# Tuning a nanobody against archaeal ribonuclease P protein component 4

The surface this nanobody covered on archaeal ribonuclease P protein component 4 ran from the target's helices, across its strands, to a loop near the C-terminus. It mixed exposed arginines with aromatic and aliphatic side chains.

Target sequence: MRSDSVKKIALERIKTLFEQAETTNDLKLSNRYVFLARKLAMKANISMPRVYKRRYCKHCYNYFIPNKTCQVRTTKKKIVSYLCLKCNKRTRIPYHTRTKK

Starting nanobody, the first lead: QVQLVESGGGLVQAGDSLRLSCAASGRSSGLYIEGWFRQALGKEREFVAVIISGVGKTYYTDSVKGRFTISRDNAKNTVYLQMNSLKPEDTAVYYCARGYLLDGDDITRPETYDYWGQGTQVTVSS

This is the structural model for those sequences.
């Protein structure tokens, strides 16, 4: 019961941090918000929600700004490929446009 | 929280053109897609168009291909929907949306999108 309350508070704080990271124009501040959010998740023993995982590099945690801190490409196979410009590692995200044609 | 504000809707005649705008608050950050959906009276919200940020790859529903064009102005943090050769069946409330793409998401489904504008009415009279 108390553990669930602690996790809920941590998730609310993580949401707020990513809202701030999205609206600020300062990359250093965005990176600080990612760091704090990751610390809150580790302390509360929760997984980072999937939607926030797409806002930073999964390898070095640098905040993603298309064409500034990452390069974005698509392939013929409907895959978005993100190259992190800080650590030079890729993240590949497949997607669909329709289940049936 | 990202706020999306549509503008450019209105009443036009069949065959006319209209350009919708969707201004987003803050900077364009994260790994996201931007789409337009529409909802006609008594119908479910349906996919119209999407652009994938960073690369500019686009997809359209079949009924608007060749007539509608989605585009983005990065400096203004604004997405546009240029609607040409409008038909009465295009009458709807048009919503812009932004989503943070997850593995295996269907980019034509509303459930993929995390943030929505308030909508702008487009009415096409015959």
């Amino acid at each position: 019961m108390r553990s669930d309350s602690v996790k809920k508070i941590a998730l609310e704080r993580i949401k707020t941090l990513f809202e701030q990271a999205e609206t600020t124009n300062d990359l250093k501040l965005s990176n600080r918000y990612v760091f704090l959010a990751r610390k809150l998740a580790m302390k509360a023993n929760i997984s980072m929600p999937r939607v926030y995982k797409r806002r930073y590099c999964k390898h070095c945690y640098n905040y993603f700004i298309p064409n500034k801190t990452c390069q974005v490409r698509t392939t013929k196979k409907k895959i978005v490929s993100y190259l992190c410009l800080k650590c030079n590692k890729r993240t590949r995200i497949p997607y669909h446009t329709r289940t049936k044609k | 929280q990202v706020q999306l504000v549509e503008s450019g809707g209105g009443l036009v005649q069949a065959g006319d053109s209209l350009r919708l705008s969707c201004a987003a608050s803050g900077r364009s950050s994260g790994l996201y897609i931007e789409g337009w959906f529409r909802q006609a009276l008594g119908k479910e919200r349906e996919f119209v168009a999407v652009i994938i940020s960073g690369v500019g790859k686009t997809y359209y529903t079949d009924s608007v291909k060749g007539r509608f064009t989605i585009s983005r102005d990065n400096a203004k943090n604004t997405v546009y929907l240029q609607m040409n050769s409008l038909k009465p069946e295009d009458t709807a409330v048009y919503y812009c949306a932004r989503g943070y793409l997850l593995d295996g998401d269907d980019i034509t489904r509303p459930e993929t999108y995390d943030y929505w504008g308030q909508g702008t009415q487009v009415t096409v009279s015959s």

Residues are numbered sequentially along each chain, without an antibody numbering scheme. All structures and binding outcomes here were predicted by computer, and none was measured.

## Round 1: L31D

The binder's L31, in CDR1, lay against the target's R54, F64 and Y82 and made a backbone hydrogen bond with R54. Applied to the current lead, L31D was predicted to strongly disfavor binding. Aspartate still touched R54 and Y82 but lost F64 and the R54 bond, and the binder's G30 let go of F64. A charge probably suited this partly aromatic patch poorly.

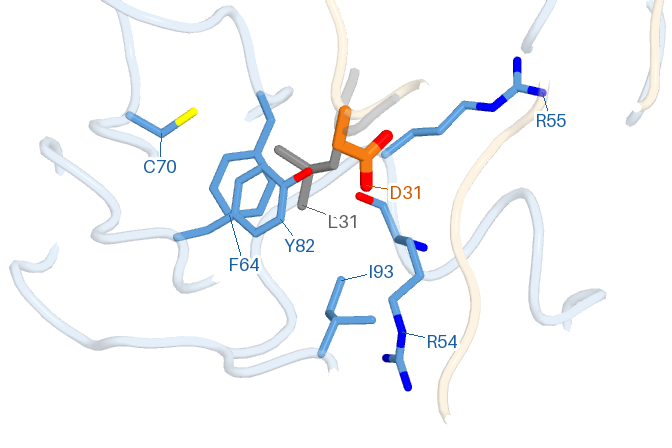
L31D near the target's R54, F64 and Y82, with the old side chain gray, the new one orange and target residues blue. These views use one predicted model apiece and draw its polar contacts as dashes; the text follows the consensus of the predictions, so the two can differ.

## Round 2: D103Q

In CDR3, D103 formed a salt bridge with the target's R54 and touched P94. With D103Q, predicted binding stayed put. Glutamine kept only the P94 contact, while the binder's D105 gained a salt bridge with the target's R50, which may have compensated.

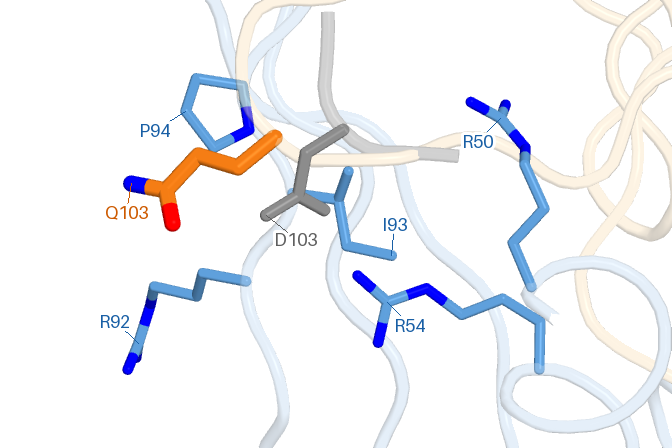
D103Q with the target's R50, R54 and P94.

## Round 3: R27E

CDR1's R27 hydrogen-bonded to the target's S30 and T24 backbone, and rested on T24, N25 and I65. The modelled affinity of the R27E variant came out behind the current lead's. Glutamate merely touched the target's E22 and T23. It probably lacked arginine's reach and hydrogen-bond donors, and it put like charges together.

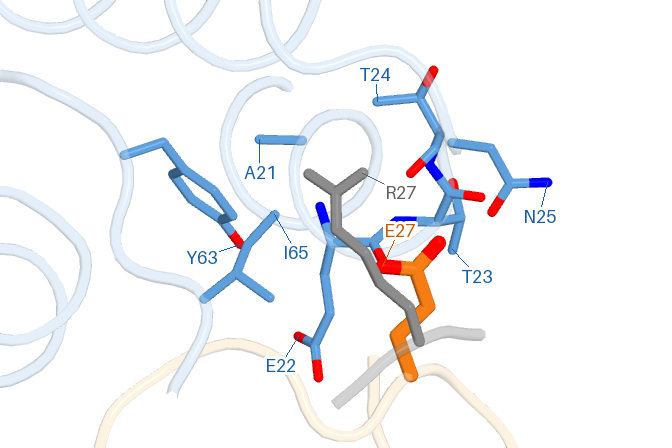
R27E with the target's E22, T23, T24 and I65.

## Round 4: L31Y and I107F

L31Y replaced the leucine beside the target's R54, F64 and Y82. I107F replaced a CDR3 isoleucine that touched the target's Y95 and T97 and paired backbones with H96. The result was likely a far poorer binder than the current lead. No reliable pose emerged, so contacts could not explain the loss, and neither mutation could be singled out.

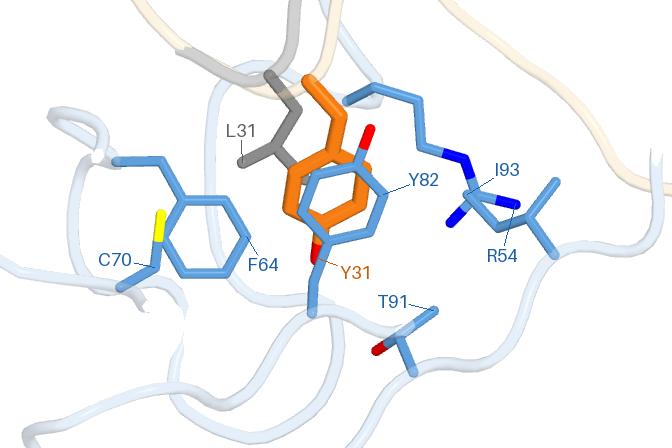
L31Y with the target's R54, F64 and Y82.

## Round 5: Y59E and D106H

CDR2's Y59 hydrogen-bonded to the target's Y95 and touched Y95 and T97, while CDR3's D106 leaned on H96. Predicted binding after Y59E and D106H was on par with that of the current lead. Glutamate gave up Y95, but histidine added the target's T99 and a bond to its R98 backbone. Loss and gain may have cancelled.

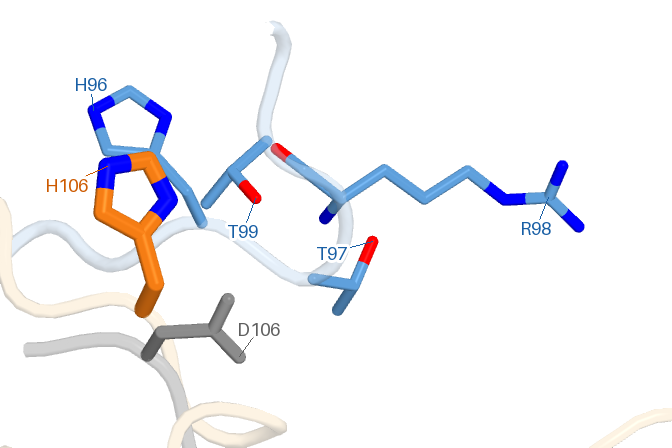
D106H with the target's H96, R98 and T99.

## Round 6: I107M

The binder's I107 sat on the target's Y95 and T97, its backbone bonded to H96. Applied to the current lead, I107M was predicted to favor binding, and it was carried forward. Methionine kept Y95 and H96 but left T97. Elsewhere, the binder's R27 and Y100 gained bonds to the target's A21 and R50 backbones, while other contacts faded. An unbranched, flexible side chain may have let the loops settle better.

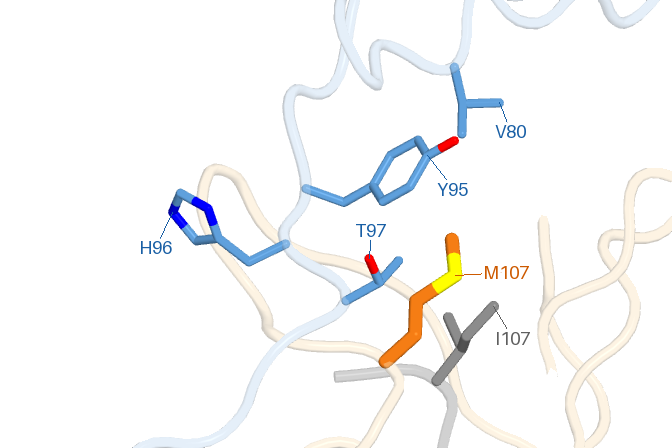
I107M with the target's Y95, H96 and T97.

## Round 7: G30E and R109E

The binder's G30 paired backbones with the target's F64, whereas R109 had no lasting contact. With G30E and R109E, predicted binding fell sharply. E30 reached the target's P66 and N67 but lost the F64 bond, and E109 stayed clear of the target. The contacts pointed toward position 30, though this pair could not establish that.

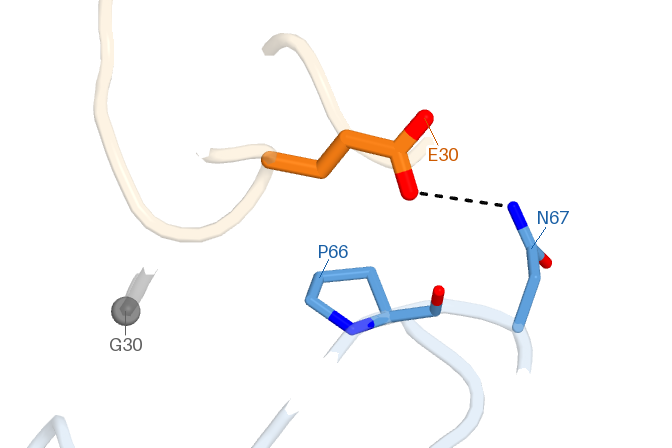
G30E near the target's P66 and N67, with the old binder laid onto the new pose.

## Round 8: G30I

G30I alone replaced the glycine bonded to the target's F64. The variant's modelled affinity came out far behind the current lead's. Isoleucine touched the target's P66, but the F64 bond vanished again, as did the binder's S29 bond to Y63. Since charged and hydrophobic replacements did similar damage, the close backbone approach probably required glycine.

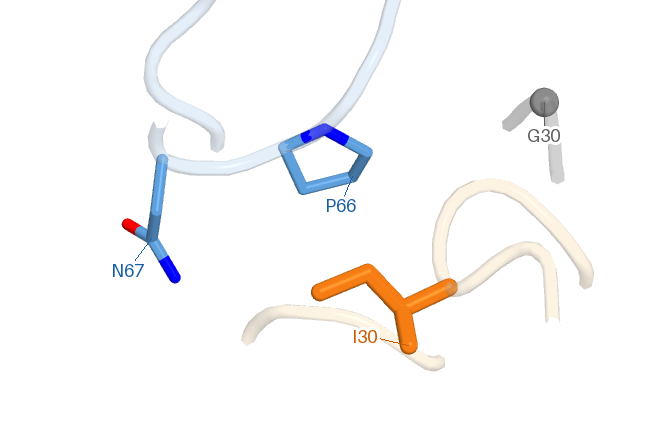
G30I near the target's P66 and N67, with the old binder overlaid on the new pose.

## Round 9: Y100H

CDR3's Y100 lay across the target's V51, R54 and R55, with a backbone bond to R50. Y100H likely made a much poorer binder than the current lead. Histidine retained only R55, and the binder's L101 lost its backbone bond to R54. The smaller, more polar ring apparently could not span this patch.

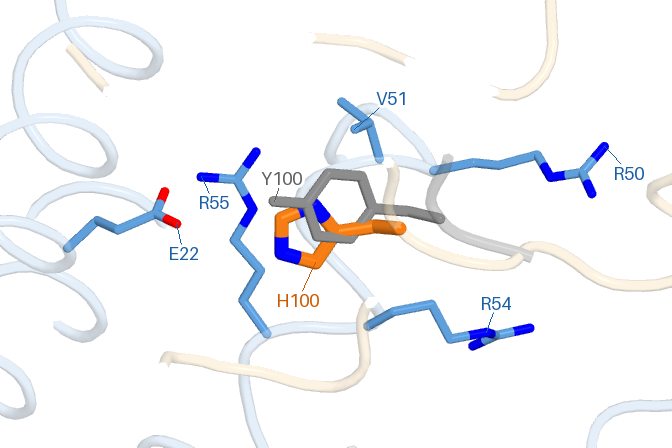
Y100H with the target's R50, V51, R54 and R55.

## Round 10: D105Y and T108Q

The binder's D105 formed a salt bridge with the target's R50 and paired backbones with H96, while T108 touched T97. Computed binding after D105Y and T108Q was far worse than that of the current lead. Tyrosine kept the H96 bond but lost R50, and glutamine added a bond to the target's T97 backbone. Extra bulk may have unsettled CDR3, but either mutation could have been responsible.

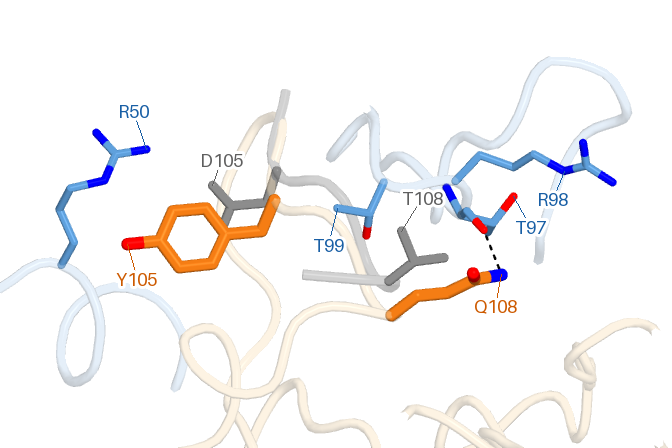
D105Y and T108Q with the target's R50 and T97.

## Round 11: D105S and D106T

D105S replaced the same aspartate, which engaged the target's R50 and H96, and D106T replaced one touching the target's H96 and R98. Applied to the current lead, the pair was predicted to be binding-neutral. Both kept H96 and lost the arginine contacts. The salt bridge thus seemed dispensable, making its loss an unlikely sole explanation for round 10.

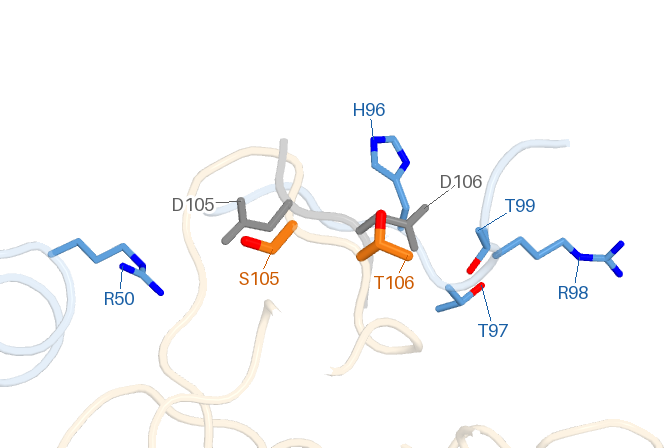
D105S and D106T with the target's R50, H96 and R98.

## Round 12: L102D and T108N

The binder's L102 rested on the target's R50, and T108 on T97. With L102D and T108N, predicted binding went up, and both joined I107M in the current lead. Aspartate formed salt bridges with the target's R50 and R54, as the binder's D103 released R54. Asparagine hydrogen-bonded to the target's T97 and R98 backbones. Either set of polar contacts could have supplied the gain.

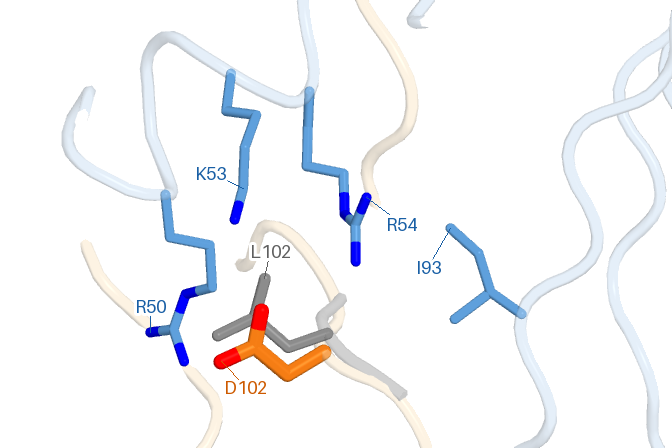
L102D with the target's R50 and R54.

## Round 13: Y100E

The binder's Y100 still covered the target's V51, R54 and R55 and bonded to R50. The modelled affinity of the Y100E variant came out far behind the current lead's. Glutamate kept V51 and made a salt bridge with R55, but lost R50 and R54. As with histidine, tyrosine's broad ring was probably missed, and opposite charge did not replace it.

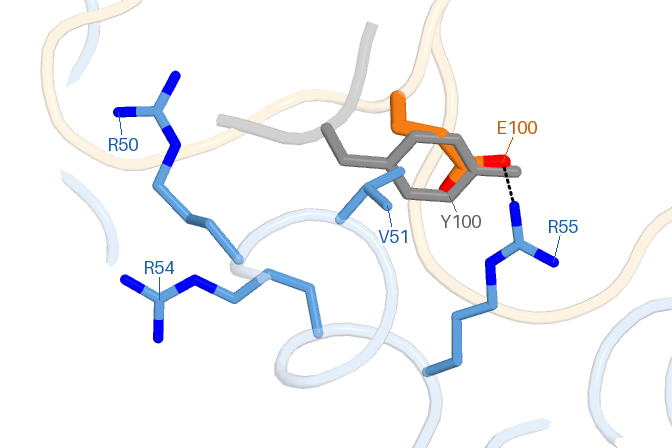
Y100E with the target's R50, V51, R54 and R55.

## Round 14: P110N

CDR3's P110 made no persistent contact with the target. P110N likely left the binder on par with the current lead. Asparagine made none either, suggesting that this position contributed little to the interface.

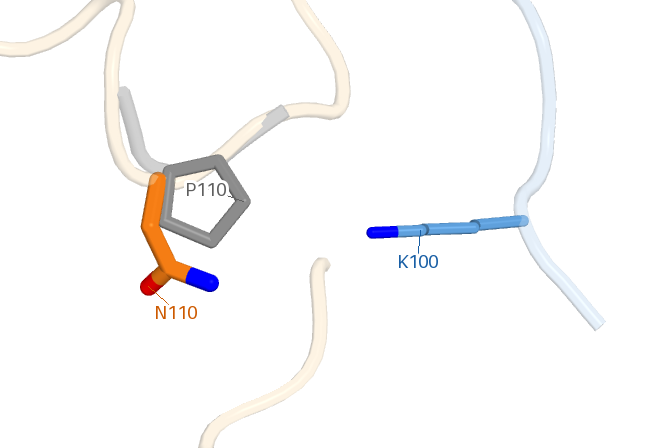
P110N with the target's K100.

## Round 15: S29L

CDR1's S29 touched and hydrogen-bonded to the target's Y63. Predicted binding after S29L was worse than that of the current lead. Leucine touched the target's E22, Y63 and I65 but could not keep the bond, and the binder's R27 lost its bonds to A21 and S30. A small hydroxyl side chain seemed to fit better than added hydrophobic surface.

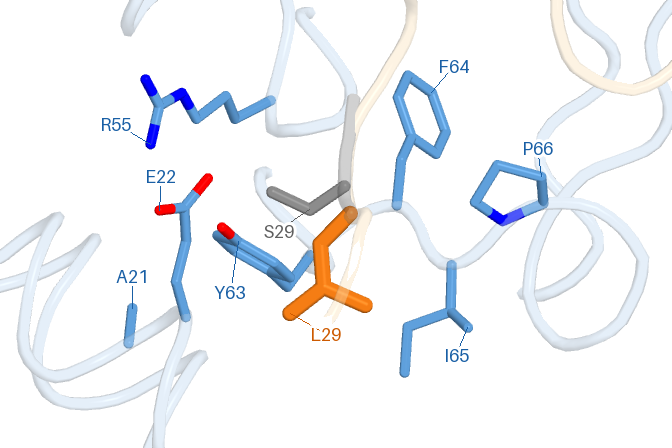
S29L with the target's E22, Y63 and I65.

## Round 16: D102W

The binder's D102 formed salt bridges with the target's R50 and R54. Applied to the current lead, D102W was computed to be binding-neutral. Tryptophan lay along the target's R50, K53 and R54, and the binder's D103 regained its bridge to R54. These contacts may have substituted for the lost ones, so position 102 did not appear to need a charge.

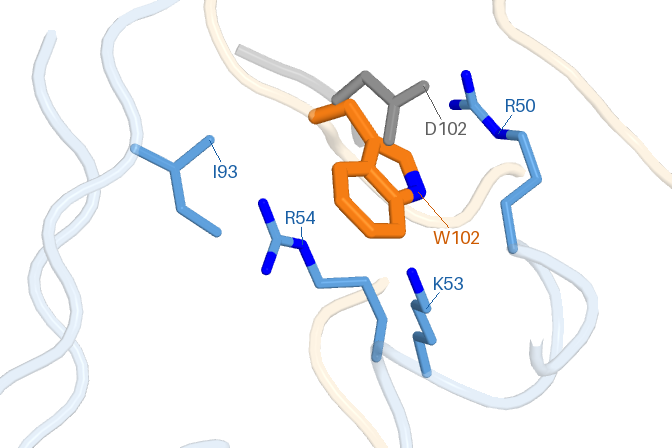
D102W with the target's R50, K53 and R54.

## Round 17: D114Q

CDR3's D114 made a salt bridge with the target's R50 and touched V51. With D114Q, predicted binding stayed put. Glutamine kept V51 and lost the bridge, which was perhaps redundant because the binder's D102 and D105 also paired with R50.

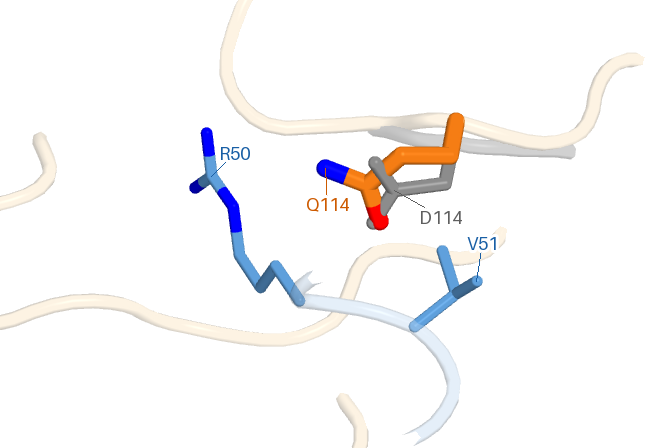
D114Q with the target's R50 and V51.

## Round 18: S29E

S29E replaced the serine bonded to the target's Y63. The variant's modelled affinity came out behind the current lead's. Glutamate lost Y63 and only grazed the target's I65 and P66, while the binder's L31 lost its packing against R54. Like leucine, it was probably too large to sit where serine did.

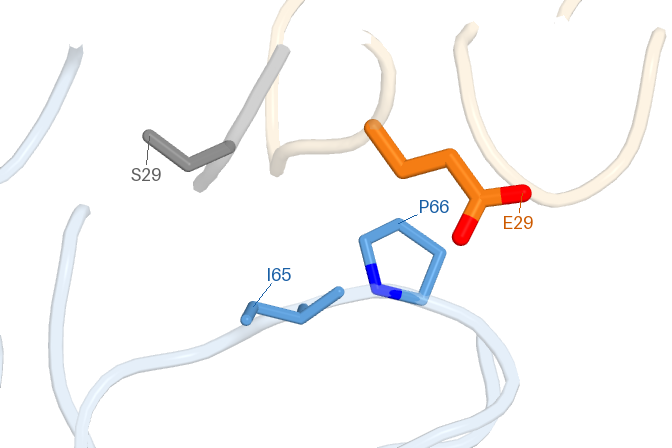
S29E near the target's I65 and P66, with the old binder laid onto the new pose.

## What this target wants from a binder

The best design carried L102D, I107M and T108N. It was predicted to bind far better than the starting nanobody, with moderate confidence in the modelled interface.

Final sequence: QVQLVESGGGLVQAGDSLRLSCAASGRSSGLYIEGWFRQALGKEREFVAVIISGVGKTYYTDSVKGRFTISRDNAKNTVYLQMNSLKPEDTAVYYCARGYLDDGDDMNRPETYDYWGQGTQVTVSS

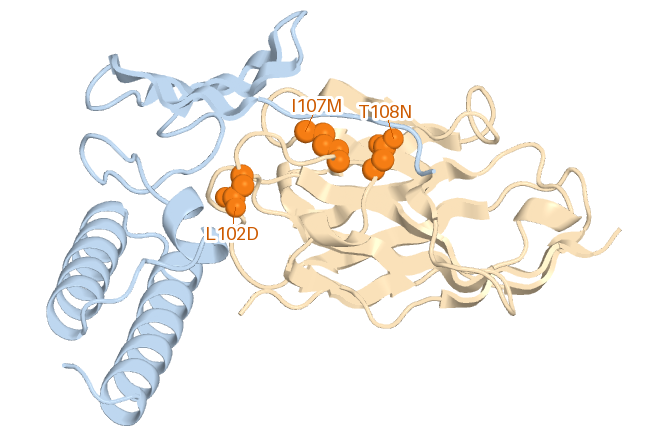
The whole final complex, with the target pale blue, the binder pale orange and side chains that differ from the start as orange spheres.

In CDR1, the predictions favored keeping a long hydrogen-bond donor in R27, a small hydroxyl in S29 for the target's Y63, glycine at 30 against its F64 backbone, and an aliphatic L31 on its F64 and Y82.

In CDR3, they favored the broad ring of Y100 over the target's V51, R54 and R55, and a flexible methionine at 107 beside its Y95. They also favored D102 and N108 as a pair, the latter bonding to the backbone of the target's C-terminal loop, although tryptophan served about equally well at 102. Binder positions 103, 110 and 114 tolerated neutral polar replacements.

The predictions argued against enlarging binder positions 29 and 30, shrinking 100, putting acids at 27, 29, 31 or 100, and combining L31Y with I107F or D105Y with T108Q. Despite the target's many arginines, individual salt bridges often looked expendable, while close fit and backbone hydrogen bonds seemed to matter more.